# Reading a minibinder interface on a Chromatiales ubiquinone-binding protein

The target is a ubiquinone-binding protein from a Chromatiales bacterium, and the sequence used may be one domain of it.

Target sequence: MRVVNRNALVPYSAEAMYRLVDNVESYPEFLPWCAAAELISRDTDELVAGLTIGYGALNSQFTTRNKLKPPEQMTMELLDGPFSSLEGVWSFGQVGEQGCEVKLHVEFEFSSAVQDALFGGTFELICNELIDAFIRRAHDLYG

The site centers on a strand near the target's N-terminus, together with neighboring strands and loops. A 65-residue minibinder lays two helices against it.

Starting binder: SKRAFLRRIRGFNRRRNAVLDQIRAARAAGDSGEARRLIEYLQYETELIKKEFAEFLEQLARENQ

Every structure and every effect on binding described here comes from computation, not experiment. Each variant is made from the best design so far, the incumbent, and compared with it. Edited residues always belong to the binder.

## 1. Position 53

Problem: Phe53, on the second helix, rests against the target's Leu9, Val10, Pro11 and Val95. What happens with alanine in place of Phe53?

Solution: Computed binding goes down sharply, and the incumbent stays. No reliable bound arrangement emerges. A methyl group probably leaves bare the hydrophobic patch that the ring covered.

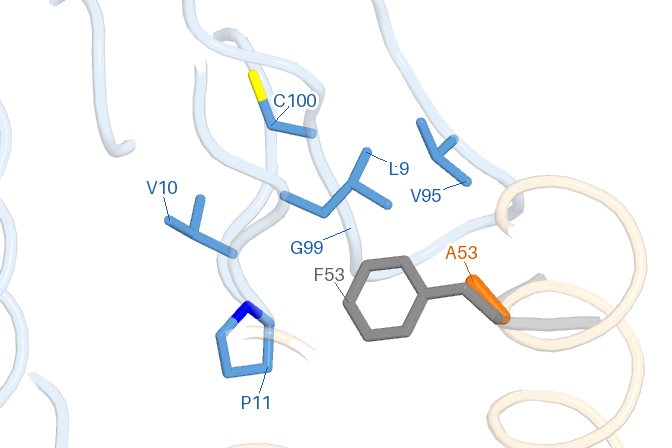
Alanine at 53, overlaid on the earlier pose near target Leu9, Val10, Pro11 and Val95, with the old side chain gray, the new one orange and target residues blue. Dashes in these pictures mark polar contacts in a single prediction; the text goes by what most predictions agree on, which may be fewer bonds.

## 2. Position 46

Problem: Thr46, on the second helix, only grazes the target's Glu101. Does valine in place of Thr46 matter?

Solution: Predicted affinity rises, and this variant becomes the incumbent. Valine also just grazes Glu101, while the binder's Ala54 loses touch with target Val95, so contacts do not explain the gain.

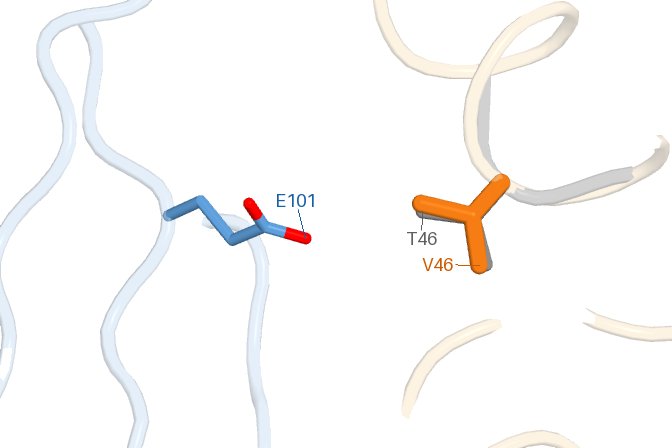
Valine in place of Thr46, beside target Glu101.

## 3. Position 53

Problem: Can histidine in place of Phe53 serve against the target's Leu9, Val10, Pro11 and Val95?

Solution: The variant ranks far worse and is dropped. Its placement is uncertain. Histidine is aromatic but smaller and more polar, which likely suits this greasy patch poorly.

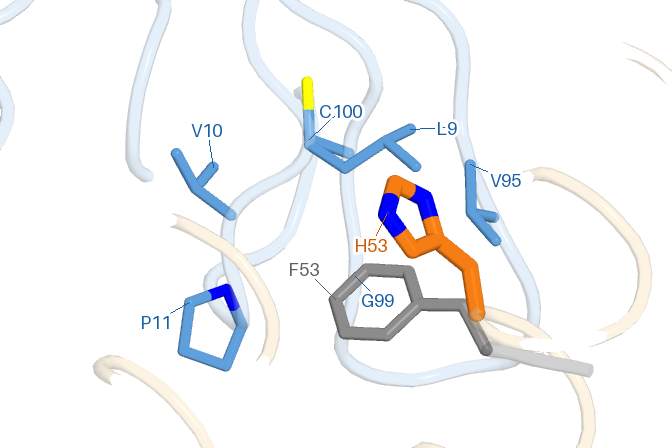
Histidine at 53, overlaid on the earlier pose near target Leu9, Val10, Pro11 and Val95.

## 4. Positions 28 and 58

Problem: Neither Ala28 on the first helix nor Glu58 on the second keeps a lasting hold on the target. What follows from glutamate in place of Ala28 and aspartate in place of Glu58?

Solution: The pair is expected to enhance affinity and is carried forward. Glu28 makes no lasting contact, but Asp58 meets target Glu97 and hydrogen-bonds to its backbone, despite their like charges. The binder's Ala54 regains target Val95, while its Ile49 loosens from target Leu9. The new bond may help, though neither edit is tested alone.

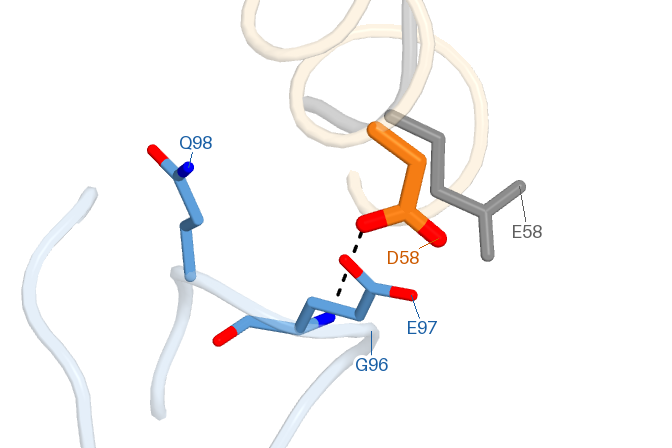
Aspartate in place of Glu58, near target Gly96, Glu97 and Gln98.

## 5. Positions 9 and 57

Problem: The binder's Ile9 touches target Leu9, and its Leu57 touches target Pro11. How do leucine in place of Ile9 and lysine in place of Leu57 fare?

Solution: Predicted affinity falls steeply, so both are discarded. The binder cannot be placed with confidence. A charge beside the nonpolar proline could be responsible, as could the altered branching at position 9.

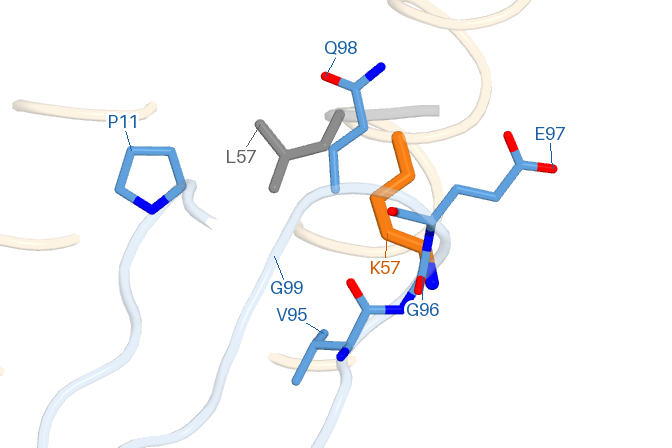
Lysine in place of Leu57, overlaid on the earlier pose near target Pro11 and Val95 through Gly99.

## 6. Position 49

Problem: Ile49, on the second helix, now only brushes target Leu9. What does phenylalanine in place of Ile49 do?

Solution: Computed binding goes down, and isoleucine stays. The new ring does lie against target Leu9, but the binder's Phe53 trades target Pro11 for Gly99. The added bulk may nudge that neighbor off its seat.

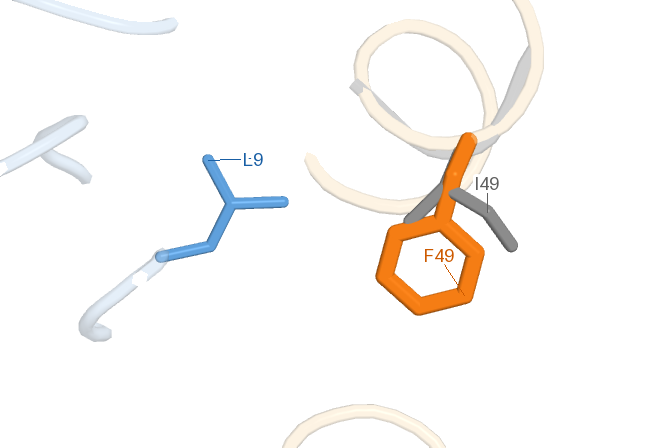
Phenylalanine in place of Ile49, beside target Leu9.

## 7. Position 13

Problem: Asn13, on the first helix, touches target Ala8 and hydrogen-bonds to the backbone of target Leu9. What about isoleucine in place of Asn13?

Solution: The edit is predicted to destabilize the complex severely and is not kept. No dependable pose is found. Isoleucine's side chain cannot hydrogen-bond, so it probably leaves the strand's backbone without a partner.

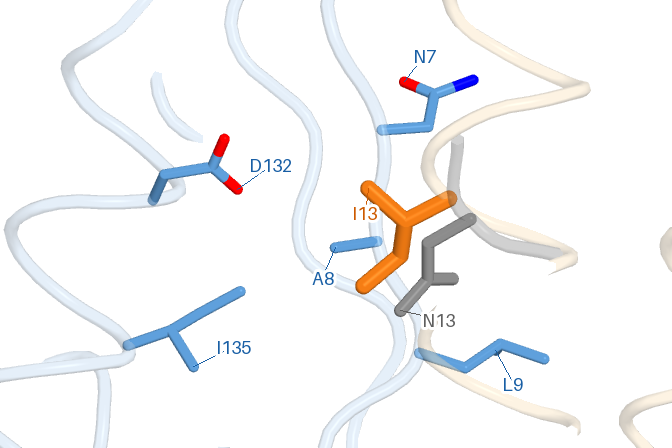
Isoleucine at 13, overlaid on the earlier pose near target Asn7, Ala8 and Leu9.

## 8. Position 16

Problem: Arg16, on the first helix, touches target Asn7, forms a salt bridge with target Glu101 and lies near target Lys103. What comes of glutamate in place of Arg16?

Solution: The variant ranks better and takes over as incumbent. Glu16 hydrogen-bonds to Asn7, and the binder's Leu20 and Ile49 settle against target Arg6 and Leu9, respectively. These gains, with relief from repulsion by Lys103, seem to outweigh losing the salt bridge and placing an acid near Glu101.

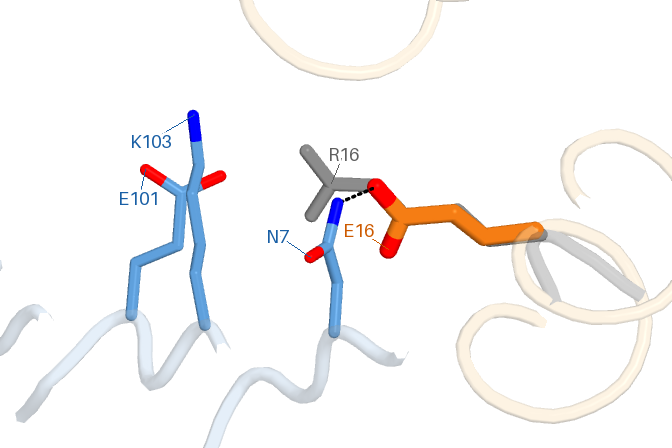
Glutamate in place of Arg16, with target Asn7, Glu101 and Lys103.

## 9. Positions 6 and 43

Problem: Leu6, on the first helix, leans on target Pro11, while Gln43 on the second has no regular partner. What is the effect of methionine in place of Leu6 and aspartate in place of Gln43?

Solution: Computed binding goes up, and both edits join the incumbent. Met6 still meets Pro11, and Asp43 finds no partner. Flexible methionine may fit the proline better, but the contacts show no clear cause and the credit cannot be divided.

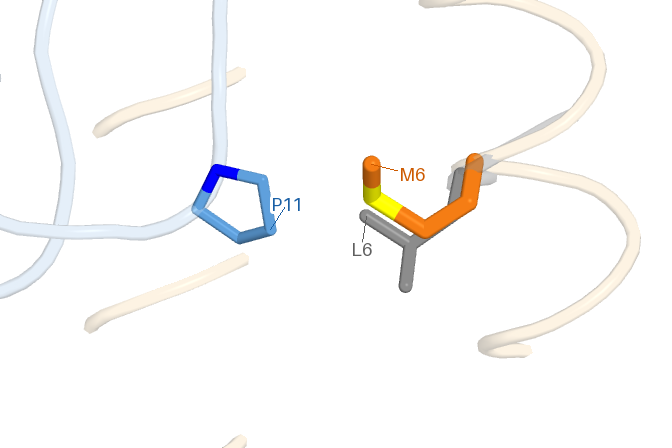
Methionine in place of Leu6, beside target Pro11.

## 10. Positions 13 and 53

Problem: Asn13 bonds to the backbone of target Leu9, and Phe53 covers the hydrophobic patch. What happens with alanine in place of Asn13 and leucine in place of Phe53?

Solution: The pair is expected to reduce affinity greatly, and the incumbent stands. The binder adopts a different pose, with Ala13 on target Pro11 and Leu53 reaching only target Val95. Losing the hydrogen bond, the ring or both may let it slide.

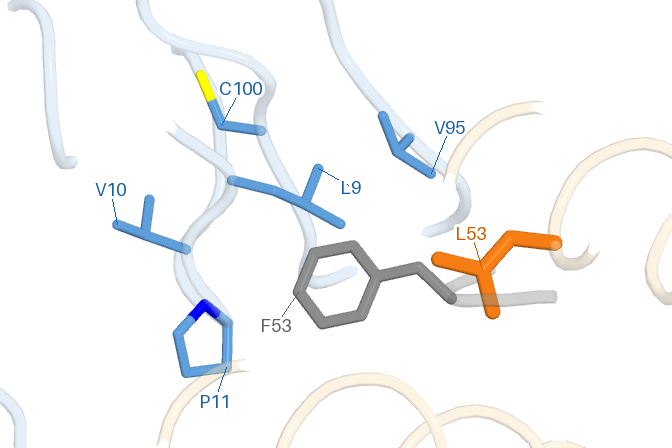
Leucine in place of Phe53, with target Leu9, Val10, Pro11 and Val95.

## 11. Position 5

Problem: Phe5, early in the first helix, has no persistent target contact. Does methionine in place of Phe5 change anything?

Solution: Predicted affinity is about the same, and the incumbent remains. Methionine also stays clear of the target, which likely explains the indifference.

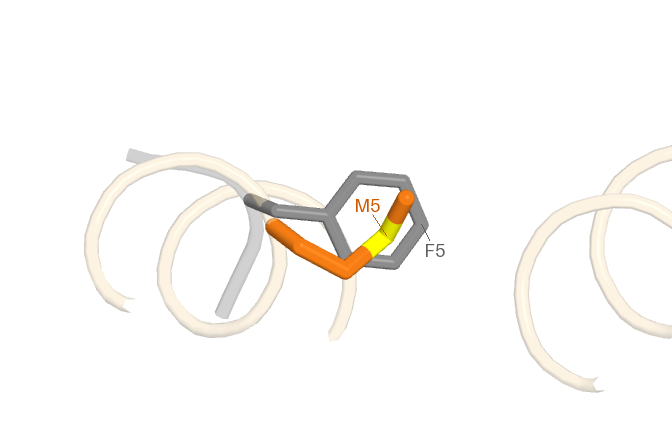
Methionine in place of Phe5, with no target residue close enough to draw.

## 12. Positions 16 and 57

Problem: Glu16 hydrogen-bonds to target Asn7, and Leu57 rests on target Pro11. How does the binder respond to aspartate in place of Glu16 and tyrosine in place of Leu57?

Solution: The variant ranks worse and is set aside. Asp16 keeps the bond, and Tyr57 touches target Gln98 as well as Pro11. The binder's Lys50, Phe53 and Asp58 also gain contacts. A shorter acid or a bulkier ring might strain the fit, but the contacts do not account for the decline.

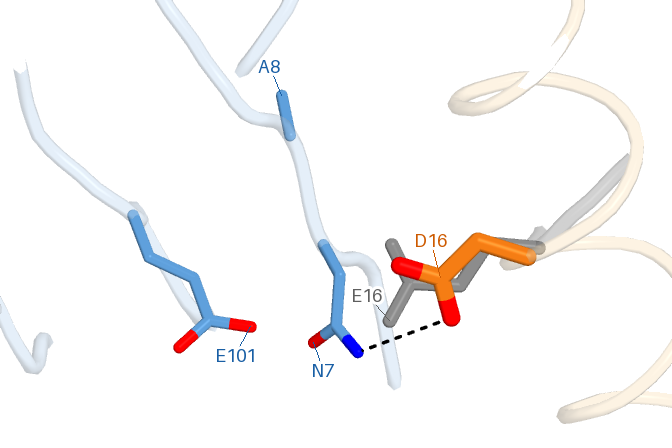
Aspartate in place of Glu16, with target Asn7, Ala8 and Glu101.

## 13. Position 48

Problem: Leu48, on the second helix, does not engage the target. What does lysine in place of Leu48 bring?

Solution: Computed binding holds roughly level, so leucine stays. The new charge finds no target partner and apparently matters little here.

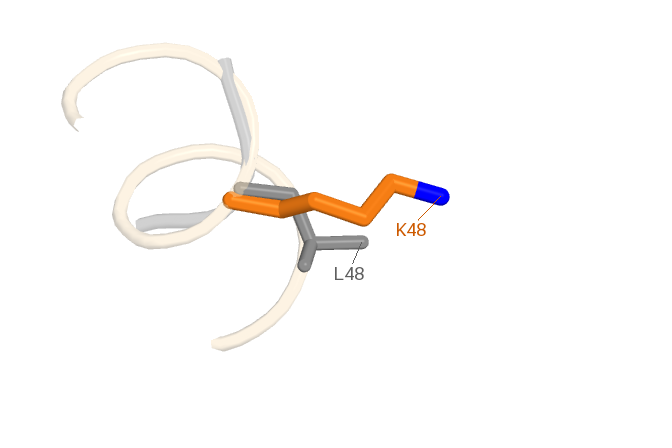
Lysine in place of Leu48, with no target residue close enough to draw.

## 14. Position 39

Problem: Ile39, also on the second helix, lacks a steady target partner. What about threonine in place of Ile39?

Solution: The variant ranks about even and is not adopted. Threonine likewise sits outside the interface, where its hydroxyl seems to offer nothing.

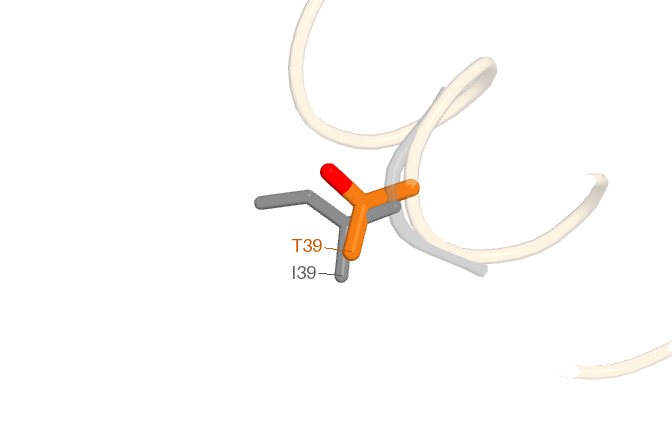
Threonine in place of Ile39, with no target residue close enough to draw.

## 15. Positions 21 and 53

Problem: Asp21, on the first helix, forms a salt bridge with target Arg6, and Phe53 lies on the hydrophobic patch. What follows from glutamate in place of Asp21 and proline in place of Phe53?

Solution: Predicted affinity falls a long way, and neither edit survives. No trustworthy pose results. Proline removes the ring and tends to break helices, making it the likelier cause, although the longer acid is not tested separately.

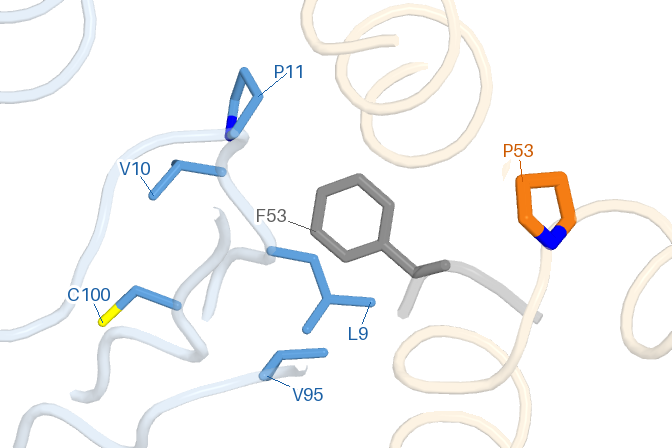
Proline at 53, overlaid on the earlier pose near target Leu9, Val10, Pro11 and Val95.

## 16. Position 36

Problem: Arg36, on the second helix, makes no consistent target contact. Does glutamine in place of Arg36 have an effect?

Solution: Expected affinity is essentially unchanged, and the incumbent is retained. Glutamine has no partner either, suggesting that this charge contributes little.

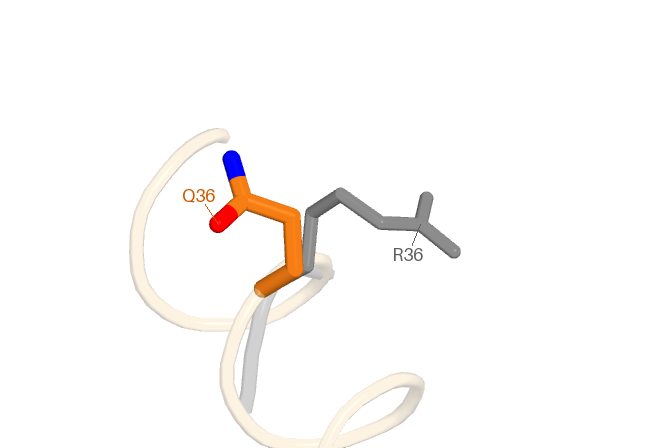
Glutamine in place of Arg36, with no target residue close enough to draw.

## 17. Positions 21 and 53

Problem: Asp21 pairs with target Arg6, while Phe53 spans target Leu9, Val10, Pro11 and Val95. How do alanine in place of Asp21 and threonine in place of Phe53 fare?

Solution: They are predicted to destabilize the complex greatly and are discarded. Ala21 loses the salt bridge, and Thr53 reaches only Leu9 and Val95. Despite some new contacts elsewhere, the binder's Phe12, Leu20 and Arg24 lose target Leu9, Asn5 and Glu124, respectively. Weakening both helices' holds at once plausibly loosens the whole interface.

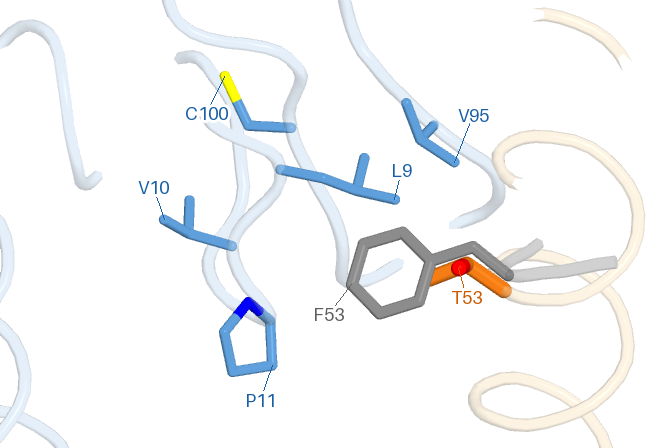
Threonine in place of Phe53, with target Leu9, Val10, Pro11 and Val95.

## 18. Positions 20 and 34

Problem: Leu20, on the first helix, lies across target Asn5, Arg6 and Asn7, whereas Glu34 has no stable target contact. What comes of asparagine in place of Leu20 and aspartate in place of Glu34?

Solution: Computed binding goes down heavily, leaving the incumbent in place. Asn20 merely skims Asn7, and Asp34 remains unengaged. Lost packing at position 20 is the likelier cause, since even polar target residues offer carbon surface for a leucine to cover.

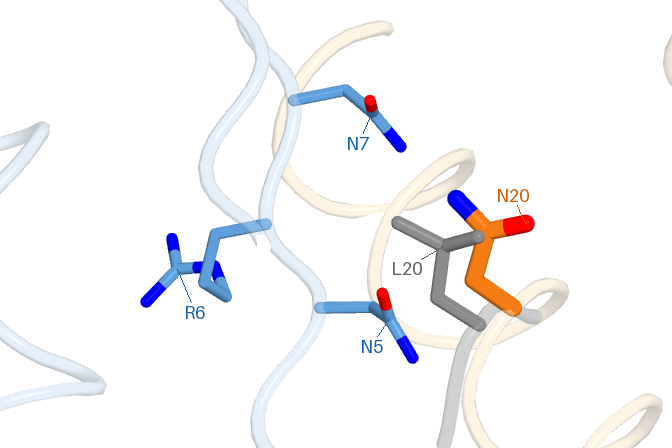
Asparagine in place of Leu20, with target Asn5, Arg6 and Asn7.

## 19. Positions 50 and 58

Problem: Lys50, on the second helix, touches target Leu9 and forms a salt bridge with target Glu101, while Asp58 now only brushes target Gly96 and Glu97. What happens with glutamate in place of Lys50 and alanine in place of Asp58?

Solution: Predicted affinity falls, and the incumbent holds. Glu50 touches target Leu9 and Val95 but brings a like charge near Glu101, and Ala58 loses touch with the target. Turning attraction into repulsion probably hurts, especially with the binder's Glu16 already nearby, though the edits are not separated.

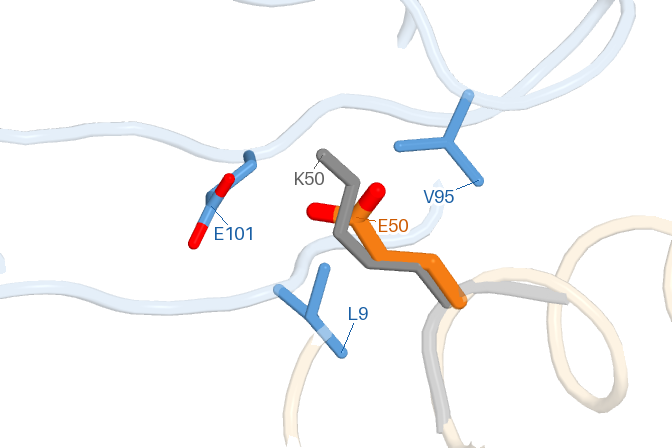
Glutamate in place of Lys50, with target Leu9, Val95 and Glu101.

## The resulting design

The best design overall is variant 9, which carries Met6, Glu16, Glu28, Asp43, Val46 and Asp58. It ranks far better than the start, and its interface is predicted with confidence.

Final binder: SKRAFMRRIRGFNRRENAVLDQIRAAREAGDSGEARRLIEYLDYEVELIKKEFAEFLDQLARENQ

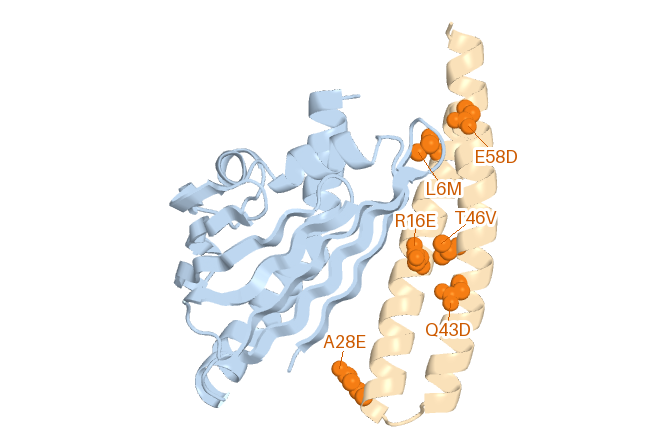
The final complex, with the target pale blue, the binder pale orange and side chains that differ from the start as orange spheres.

## What this target wants

The predictions favor a hydrophobic cover over target Leu9, Val10, Pro11 and Val95. The binder's Phe53 is its center, and every variant replacing it ranks far worse. Nonpolar Met6, Ile9, Phe12, Ile49, Ala54 and Leu57 complete the cover.

Along the target's N-terminal strand, they favor precise polar partners on the binder: Asn13 and Asn17 for backbone hydrogen bonds, and Glu16 for target Asn7, with Leu20 supplying nonpolar packing. The modelled salt bridges join binder Asp21, Arg24 and Lys50 to target Arg6, Glu124 and Glu101, respectively. Asn17 and Arg24 are never edited, and the evidence for positions 20, 21 and 50 comes from paired edits. Valine is preferred to threonine at binder position 46, for reasons that remain unclear, while positions 5, 36, 39 and 48 tolerate the edits tried.

The predictions argue against a smaller or more polar side chain at binder position 53, losing the hydrogen bond at 13 and adding bulk at 49. Less certainly, they disfavor a small polar residue at 20, an acid at 50 and lysine at 57.